A phenylalanine marks one end of the binding site on this target, a DUF5667 domain-containing protein. From its ring, a stripe of hydrophobic side chains runs along a helix flanked by lysines. A 92-residue helical minibinder is modelled against this stripe.

Target: MSSQLKFYNSPKVSERKFYIGERILPDHVFYPLLMIADKIILKVSTGNRKIYVKIRLADDRLYSAEMLLEKNQEGLALSTMTKSQKYLITAAQDFLGSSTKSDLVRKDLLIALEDNMTELEKCQKEFKNIDANPINDLLIESSVLIGQIKD

Starting binder: SKMTREERREYYKKQVKEIIKLLKKVLKKLKKKHKNGKGDFSEIIEIVEEAIKNLKNLIKSPNFVDVFPTKPAPKNFKMMKDLLRFLIELLD

The two are predicted to dock like this:
């Protein structure tokens, strides 16, 4: 049995309200405006704040993907799952490229990576019509990054 | 209680016009940051300009009202306006 409705809990960095309550899913006419907002927020975020913004965006995308699977929108769910894990991959790359590596950020990032991968593996098993193999590449890349972050 | 197609068109047109107005404020803030050397915002400025153009074209479409659900979704419009107001403050 899949726990696709499980809400992913990550440390929050921001006072931004679009992570609370109302969801505009990728099938909504306003979804491109959400994408613009994410780009702006990320552009003005630096250092560890940017890592935590990416962790929260990954959690938001995962939750949206689970809702899309409930709506039987497998194509949108797959692309949204991909975006979710890619936020964490780039957060991991940001951490590894940082000149100062906070132990707190390391711990929070590792938790976020591992939890998101666990949920993606569960979500993959819900696909009936679309090949979810592209997620496997992201899981492999994430496992490599987890090893690097632990060092 | 039930809105006609024409009433829904005017309601959605008003909501989208308010969103365009807020996007123009976001654009102004982005241009100011770019001009003041606070970063390279040229790509985001172009994306926001395109979004404004697309929304203006959308409200001129004869089938504009059909892009929205037949039930009004006031919370989605409020949430989008609140998000744009948040962006305006963030860029301040």

That ring is target Phe30, and the stripe continues through Leu33, Ile36, Ala37, Ile40, Ile41 and Val44. All structures here are predictions, and each verdict on binding is computed from them, not measured. Every variant is compared with the parent, the best design so far. Substituted residues are always the binder's, and the partners they touch are the target's.

## Variant 1

Binder Ile44 packs on target Ile40 and Lys43, Ala51 grazes Leu33 and Ile36, Phe77 meets Phe30, and Phe86 meets Ile41. What follows from Ile44 to Arg, Ala51 to Glu, Phe77 to Tyr and Phe86 to Met?

Result: Predicted binding is reduced, and the pose shifts. Arg44 hydrogen-bonds to the target's Lys39 backbone but leaves Ile40, while Glu51 forms a salt bridge with Arg16. The polar gains may not repay the disturbed packing.

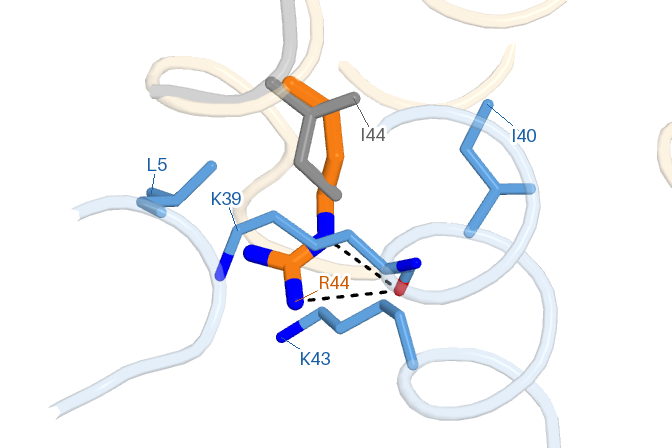
Ile44 to Arg near target Lys39, Ile40 and Lys43, with the old binder laid onto the new pose; the old side chain is gray, the new one orange and target residues blue. Dashes in these pictures mark polar contacts in a single prediction; only those that persist from model to model count as bonds in the text.

## Variant 2

Binder Leu23 and Leu55 both rest on target Leu33, Met80 spans Phe30, Leu33 and Leu34, and Phe86 touches Ile41. How does the design respond to Leu23 to Asn, Leu55 to Pro, Met80 to Gly and Phe86 to Met?

Result: It is predicted to bind far worse, with no reliable placement on the target. Three hydrophobic partners of Leu33 go at once, and proline and glycine may also destabilize their helices.

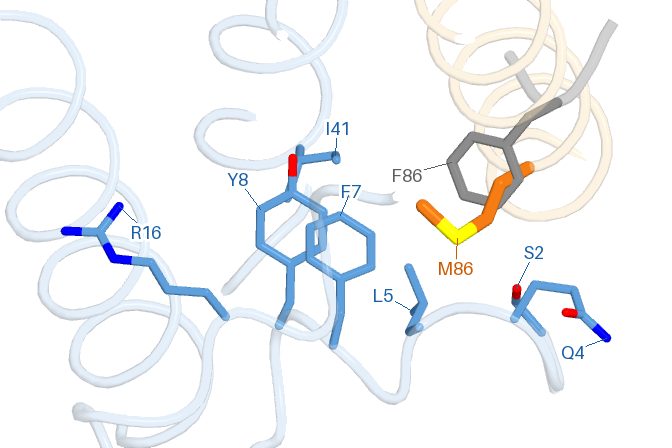
Phe86 to Met, with target Leu5, Phe7, Tyr8 and Ile41.

## Variant 3

Binder Leu55 packs on target Leu33, and Lys75 only brushes Glu22. What do Leu55 to Tyr and Lys75 to Glu do?

Result: Predicted binding is improved, and this becomes the parent. Tyr55 keeps Leu33, adds Phe30 and hydrogen-bonds to the Val29 backbone, while Glu75 packs on Ile20. A ring tipped with a hydroxyl plausibly suits the border between helix and loop, though the two substitutions share the credit.

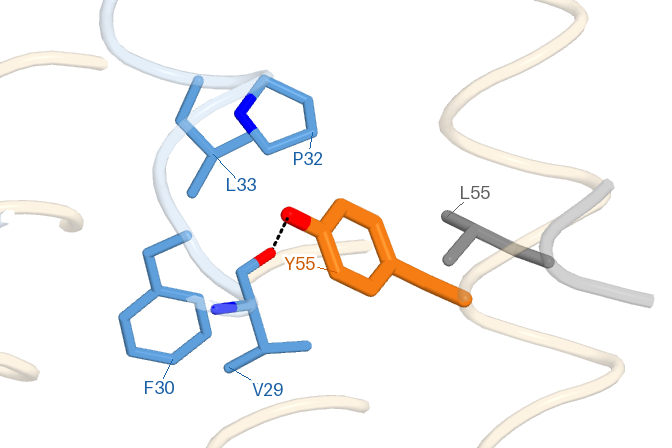
Leu55 to Tyr, with target Val29, Phe30, Pro32 and Leu33.

## Variant 4

In this parent, binder Val48 lies on target Ile36 and Phe77 on Phe30. Do Val48 to Ala and Phe77 to Met matter?

Result: Predicted binding is essentially unchanged, so the parent stays. Ala48 hardly reaches Ile36, and Met77 still packs on Phe30, suggesting that this contact does not require a second ring.

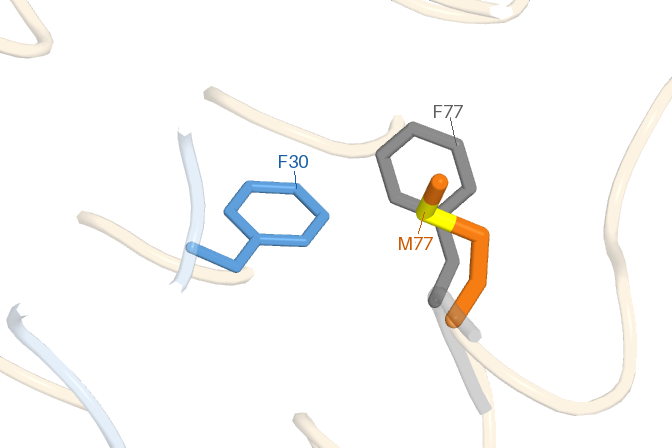
Phe77 to Met beside target Phe30.

## Variant 5

Binder Phe41 touches target Lys43, and Glu43 grazes Lys39. Met80 covers Ile24, Phe30, Leu33 and Leu34, while Leu87 covers Ala37, Ile40 and Ile41. What comes of Phe41 to Tyr, Glu43 to Ala, Met80 to Gln and Leu87 to His?

Result: The variant is predicted to bind more weakly. Gln80 loses Leu34, and His87 loses Ile41 while hydrogen-bonding to the Ala37 backbone. Polar groups on the hydrophobic stripe are a likely cost.

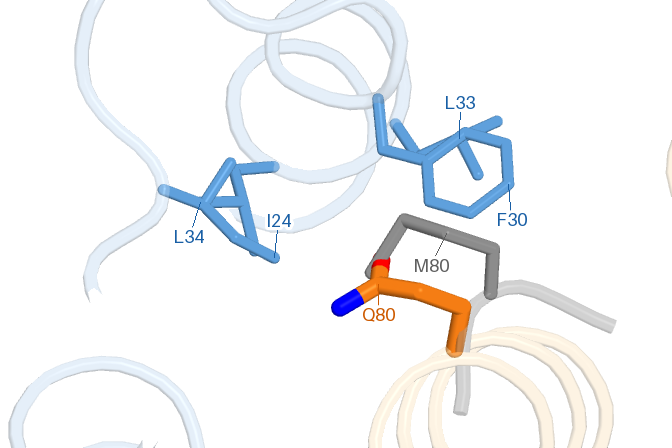
Met80 to Gln, with target Ile24, Phe30, Leu33 and Leu34.

## Variant 6

Binder Tyr55 and Phe77 both contact target Phe30, Asp82 skims Ser2, and Leu87 sits on Ala37, Ile40 and Ile41. Where do Tyr55 to Arg, Phe77 to Tyr, Asp82 to Lys and Leu87 to Tyr lead?

Result: Predicted binding is much weaker. Arg55 keeps the Val29 hydrogen bond but loses Phe30, which Tyr77 now only grazes. Tyr87 retains its partners, yet binder Phe86 and Leu90 lose Ile41. Packing seems to loosen at both ends of the stripe.

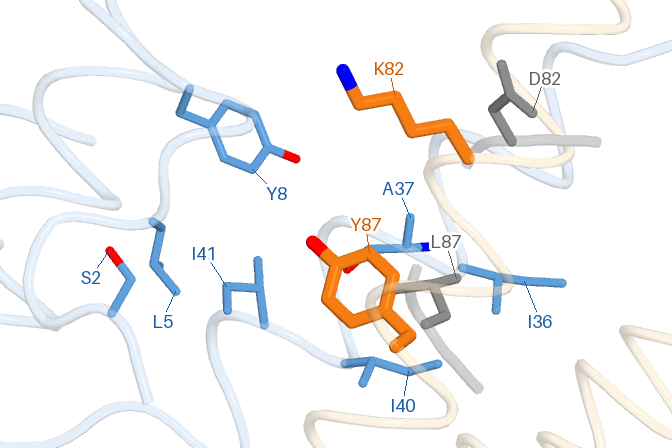
Leu87 to Tyr and Asp82 to Lys, with target Ser2, Ala37, Ile40 and Ile41.

## Variant 7

Binder Leu30 and Leu87 share target Ile40, Asp40 makes a backbone hydrogen bond to Lys43, and Phe86 touches Leu5 and Ile41. What about Leu30 to His, Asp40 to Leu, Phe86 to Ala and Leu87 to Asn?

Result: The combination is computed to be strongly unfavorable. Leu40 preserves the backbone bond, but positions 86, 87 and 90 all lose target Ile41. His30 and Asn87 still touch Ile40, and burying their polar groups there is probably costly.

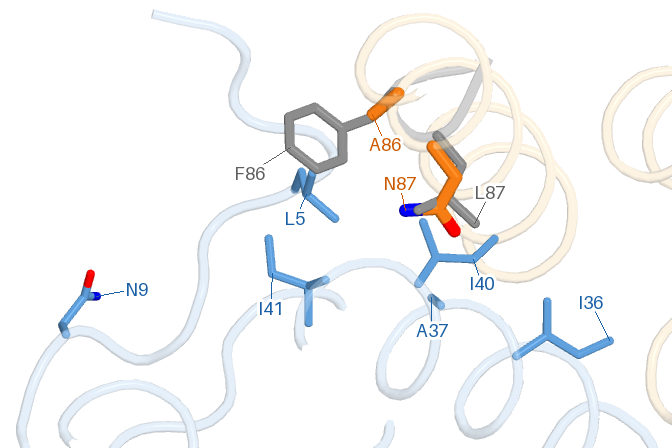
Leu87 to Asn and Phe86 to Ala, with target Leu5, Ala37, Ile40 and Ile41.

## Variant 8

Binder Ile44 and Leu87 flank target Ile40, Ile47 touches Ile36 and Lys39, and Leu90 touches Ile41 and Val44. How do Ile44 to Phe, Ile47 to Val, Leu87 to Phe and Leu90 to Gln fare?

Result: Predicted binding is sharply reduced. Val47 keeps its partners, but Phe44 loses Ile40, Phe87 holds only Ile40, and Gln90 makes no lasting contact. Rigid rings may fit here less well than branched chains.

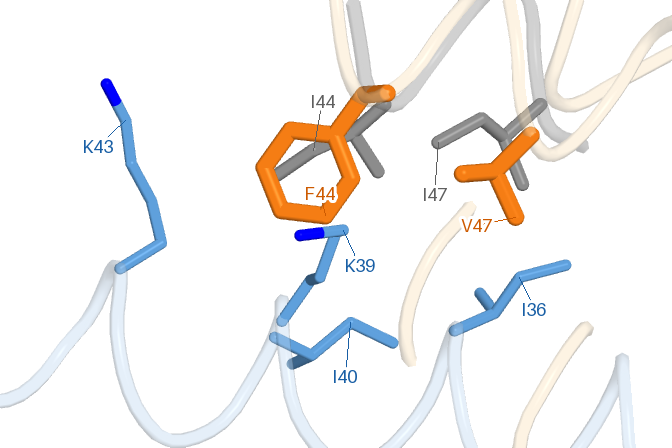
Ile44 to Phe and Ile47 to Val, with target Ile36, Lys39, Ile40 and Lys43.

## Variant 9

Binder Ile47 meets target Ile36 and Lys39, Tyr55 bonds to Val29, Thr70 has no regular partner, and Met79 touches Gln4, Tyr19 and Ile24. What is the effect of Ile47 to Asp, Tyr55 to Leu, Thr70 to Ala and Met79 to Glu?

Result: Predicted binding is about the same, and the parent is kept. Leu55 gives up the hydrogen bond and Glu79 barely reaches the target, but Asp47 and binder Glu43 form salt bridges with Lys39. Gains may offset losses; either way, tyrosine at 55 is not indispensable.

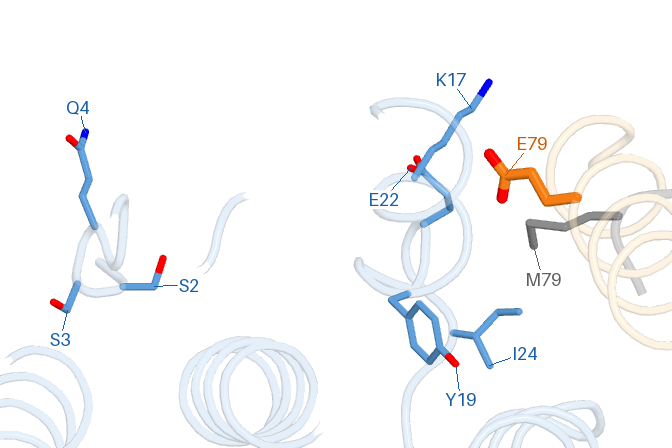
Met79 to Glu, with target Gln4, Lys17, Tyr19 and Ile24.

## Variant 10

Binder Phe41 and Ile44 share target Lys43, with Ile44 also on Lys39 and Ile40. Glu75 touches Ile20, and Phe86 touches Leu5 and Ile41. What happens with Phe41 to Trp, Ile44 to Val, Glu75 to Gln and Phe86 to Tyr?

Result: Predicted binding holds roughly level, leaving the parent in place. Val44 retains only Ile40, while Trp41 spreads over Ile40, Lys43 and Val44, perhaps compensating. Tyr86 loses Ile41 without evident penalty.

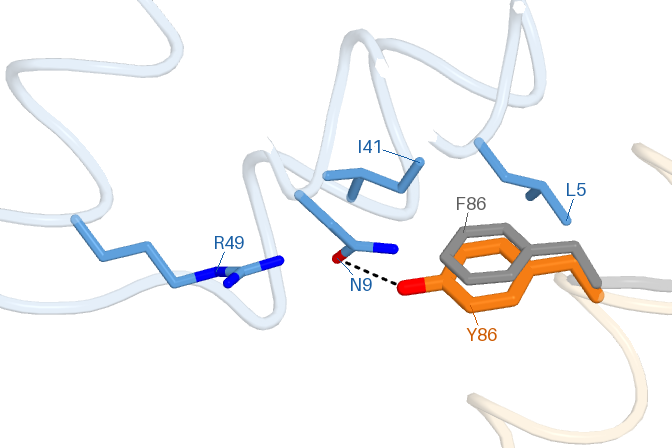
Phe86 to Tyr, with target Leu5, Asn9, Ile41 and Arg49.

## Variant 11

Binder Ile44 and Leu91 pack on target Ile40, Ala51 grazes Ile36, and Leu83 rests on Ala37. What should we expect from Ile44 to Gln, Ala51 to Met, Leu83 to Glu and Leu91 to Ile?

Result: The design is predicted to bind much more weakly, in a shifted pose. Glu83 bonds with target Tyr19 and Arg56 but lies near the like charge of Asp38. Met51 gains packing, while Ile91 loses steady contact. Charge repulsion and a less hydrophobic cover for Ile40 may both contribute.

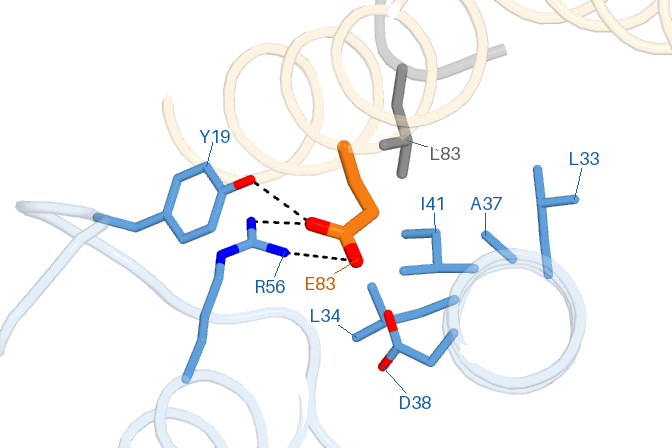
Leu83 to Glu, with target Tyr19, Ala37, Asp38 and Arg56.

## Variant 12

Binder Tyr55 touches target Val29, Phe30 and Leu33, Asn76 skims the loop around Ile24, and Leu87 and Leu91 share Ile40. How do Tyr55 to Arg, Asn76 to Val, Leu87 to Ile and Leu91 to His play out?

Result: Predicted binding is far weaker. Val76 packs on Ile24 and Ile87 keeps all of leucine's partners, but Arg55 holds only Leu33 and His91 leaves Ile40. Those last two are plausible causes, though neither is tested alone.

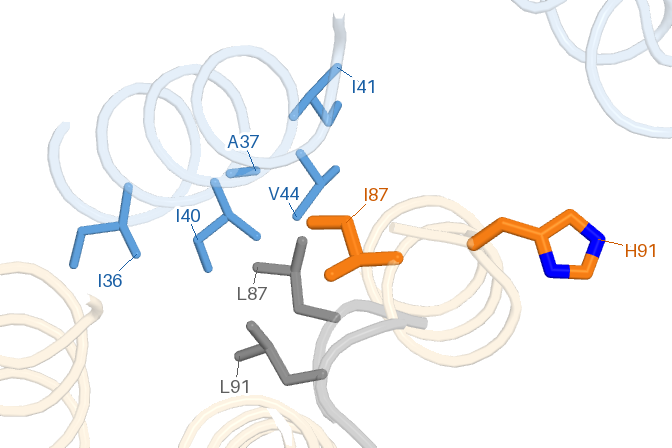
Leu87 to Ile and Leu91 to His, with target Ala37, Ile40, Ile41 and Val44.

## Variant 13

Binder Val48 packs on target Ile36, which Ala51 only grazes. Met79 touches Gln4, Tyr19 and Ile24, and Phe86 touches Leu5 and Ile41. What do Val48 to Ala, Ala51 to Val, Met79 to Gln and Phe86 to Pro bring?

Result: This variant is predicted to bind more tightly and becomes the parent. Val51 packs on Pro32 and Ile36, and binder Glu43 pairs with Lys39. Ala48, Gln79 and Pro86 make little or no contact. Val51 may fill a gap, but with so much packing lost, the contacts do not fully explain the gain.

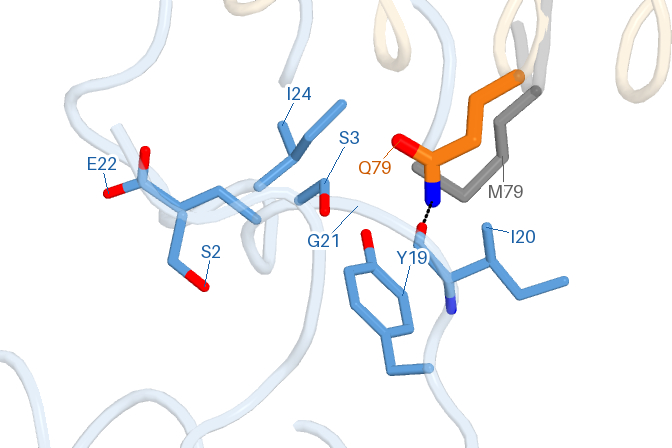
Met79 to Gln, with target Tyr19, Gly21, Glu22 and Ile24.

## Variant 14

Binder Ile44 contacts target Lys39, Ile40 and Lys43, and Leu87 now contacts Ala37 and Ile40. How do Ile44 to Tyr and Leu87 to Trp compare?

Result: The pair is computed to be highly unfavorable. Trp87 keeps both partners, but Tyr44 and binder Leu30 lose Ile40, and Leu83 loses Ala37. The bulky rings probably displace neighboring packing.

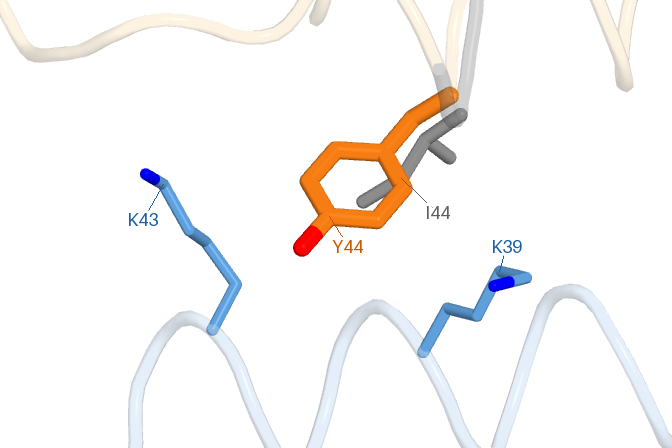
Ile44 to Tyr beside target Lys39 and Lys43, with the old binder laid onto the new pose.

## Variant 15

In the current parent, binder Glu75 has no steady partner, and Asn76 packs on target Ile24 and Phe30. What do Glu75 to Met and Asn76 to Tyr change?

Result: Predicted binding is practically unchanged, so neither is kept. Met75 reaches Ile20, and Tyr76 adds Glu22 and His28. Extra contact along this loop appears to buy little.

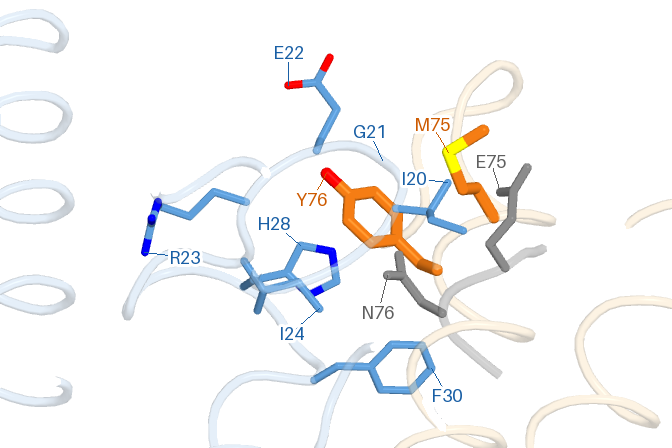
Asn76 to Tyr and Glu75 to Met, with target Ile20, Glu22, Ile24, His28 and Phe30.

## What the target asks of a binder

The best design is variant 13, which carries Ala48, Val51, Tyr55, Glu75, Gln79 and Pro86 and is predicted to bind better than the start.

Final binder: SKMTREERREYYKKQVKEIIKLLKKVLKKLKKKHKNGKGDFSEIIEIAEEVIKNYKNLIKSPNFVDVFPTKPAPENFKQMKDLLRPLIELLD

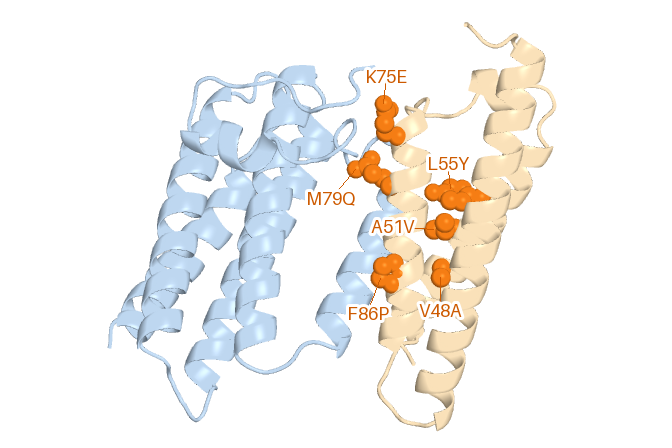
The final complex, with the target pale blue, the binder pale orange and side chains that differ from the start as orange spheres.

The predictions favor continuous hydrophobic cover of the stripe, although no substitution is tested alone. Around target Phe30 and Leu33, that means binder Ile19, Leu23, Met80, phenylalanine or methionine at 77, and tyrosine or leucine at 55. Val51 covers target Pro32 and Ile36, and Leu83 covers Ala37. Target Ile40 is best served by branched aliphatic chains: binder Leu30, Leu87, Leu91 and isoleucine or valine at 44. Every variant that replaces Leu87 is predicted to bind worse.

At the edges, acidic residues at binder 43 or 47 can pair with target Lys39, and positions 48, 75, 79 and 86 tolerate variety. The predictions argue against large rings at 44 and 87, arginine at 55, an acid near target Asp38, and polar side chains in place of the central hydrophobic ones, even when they add a hydrogen bond.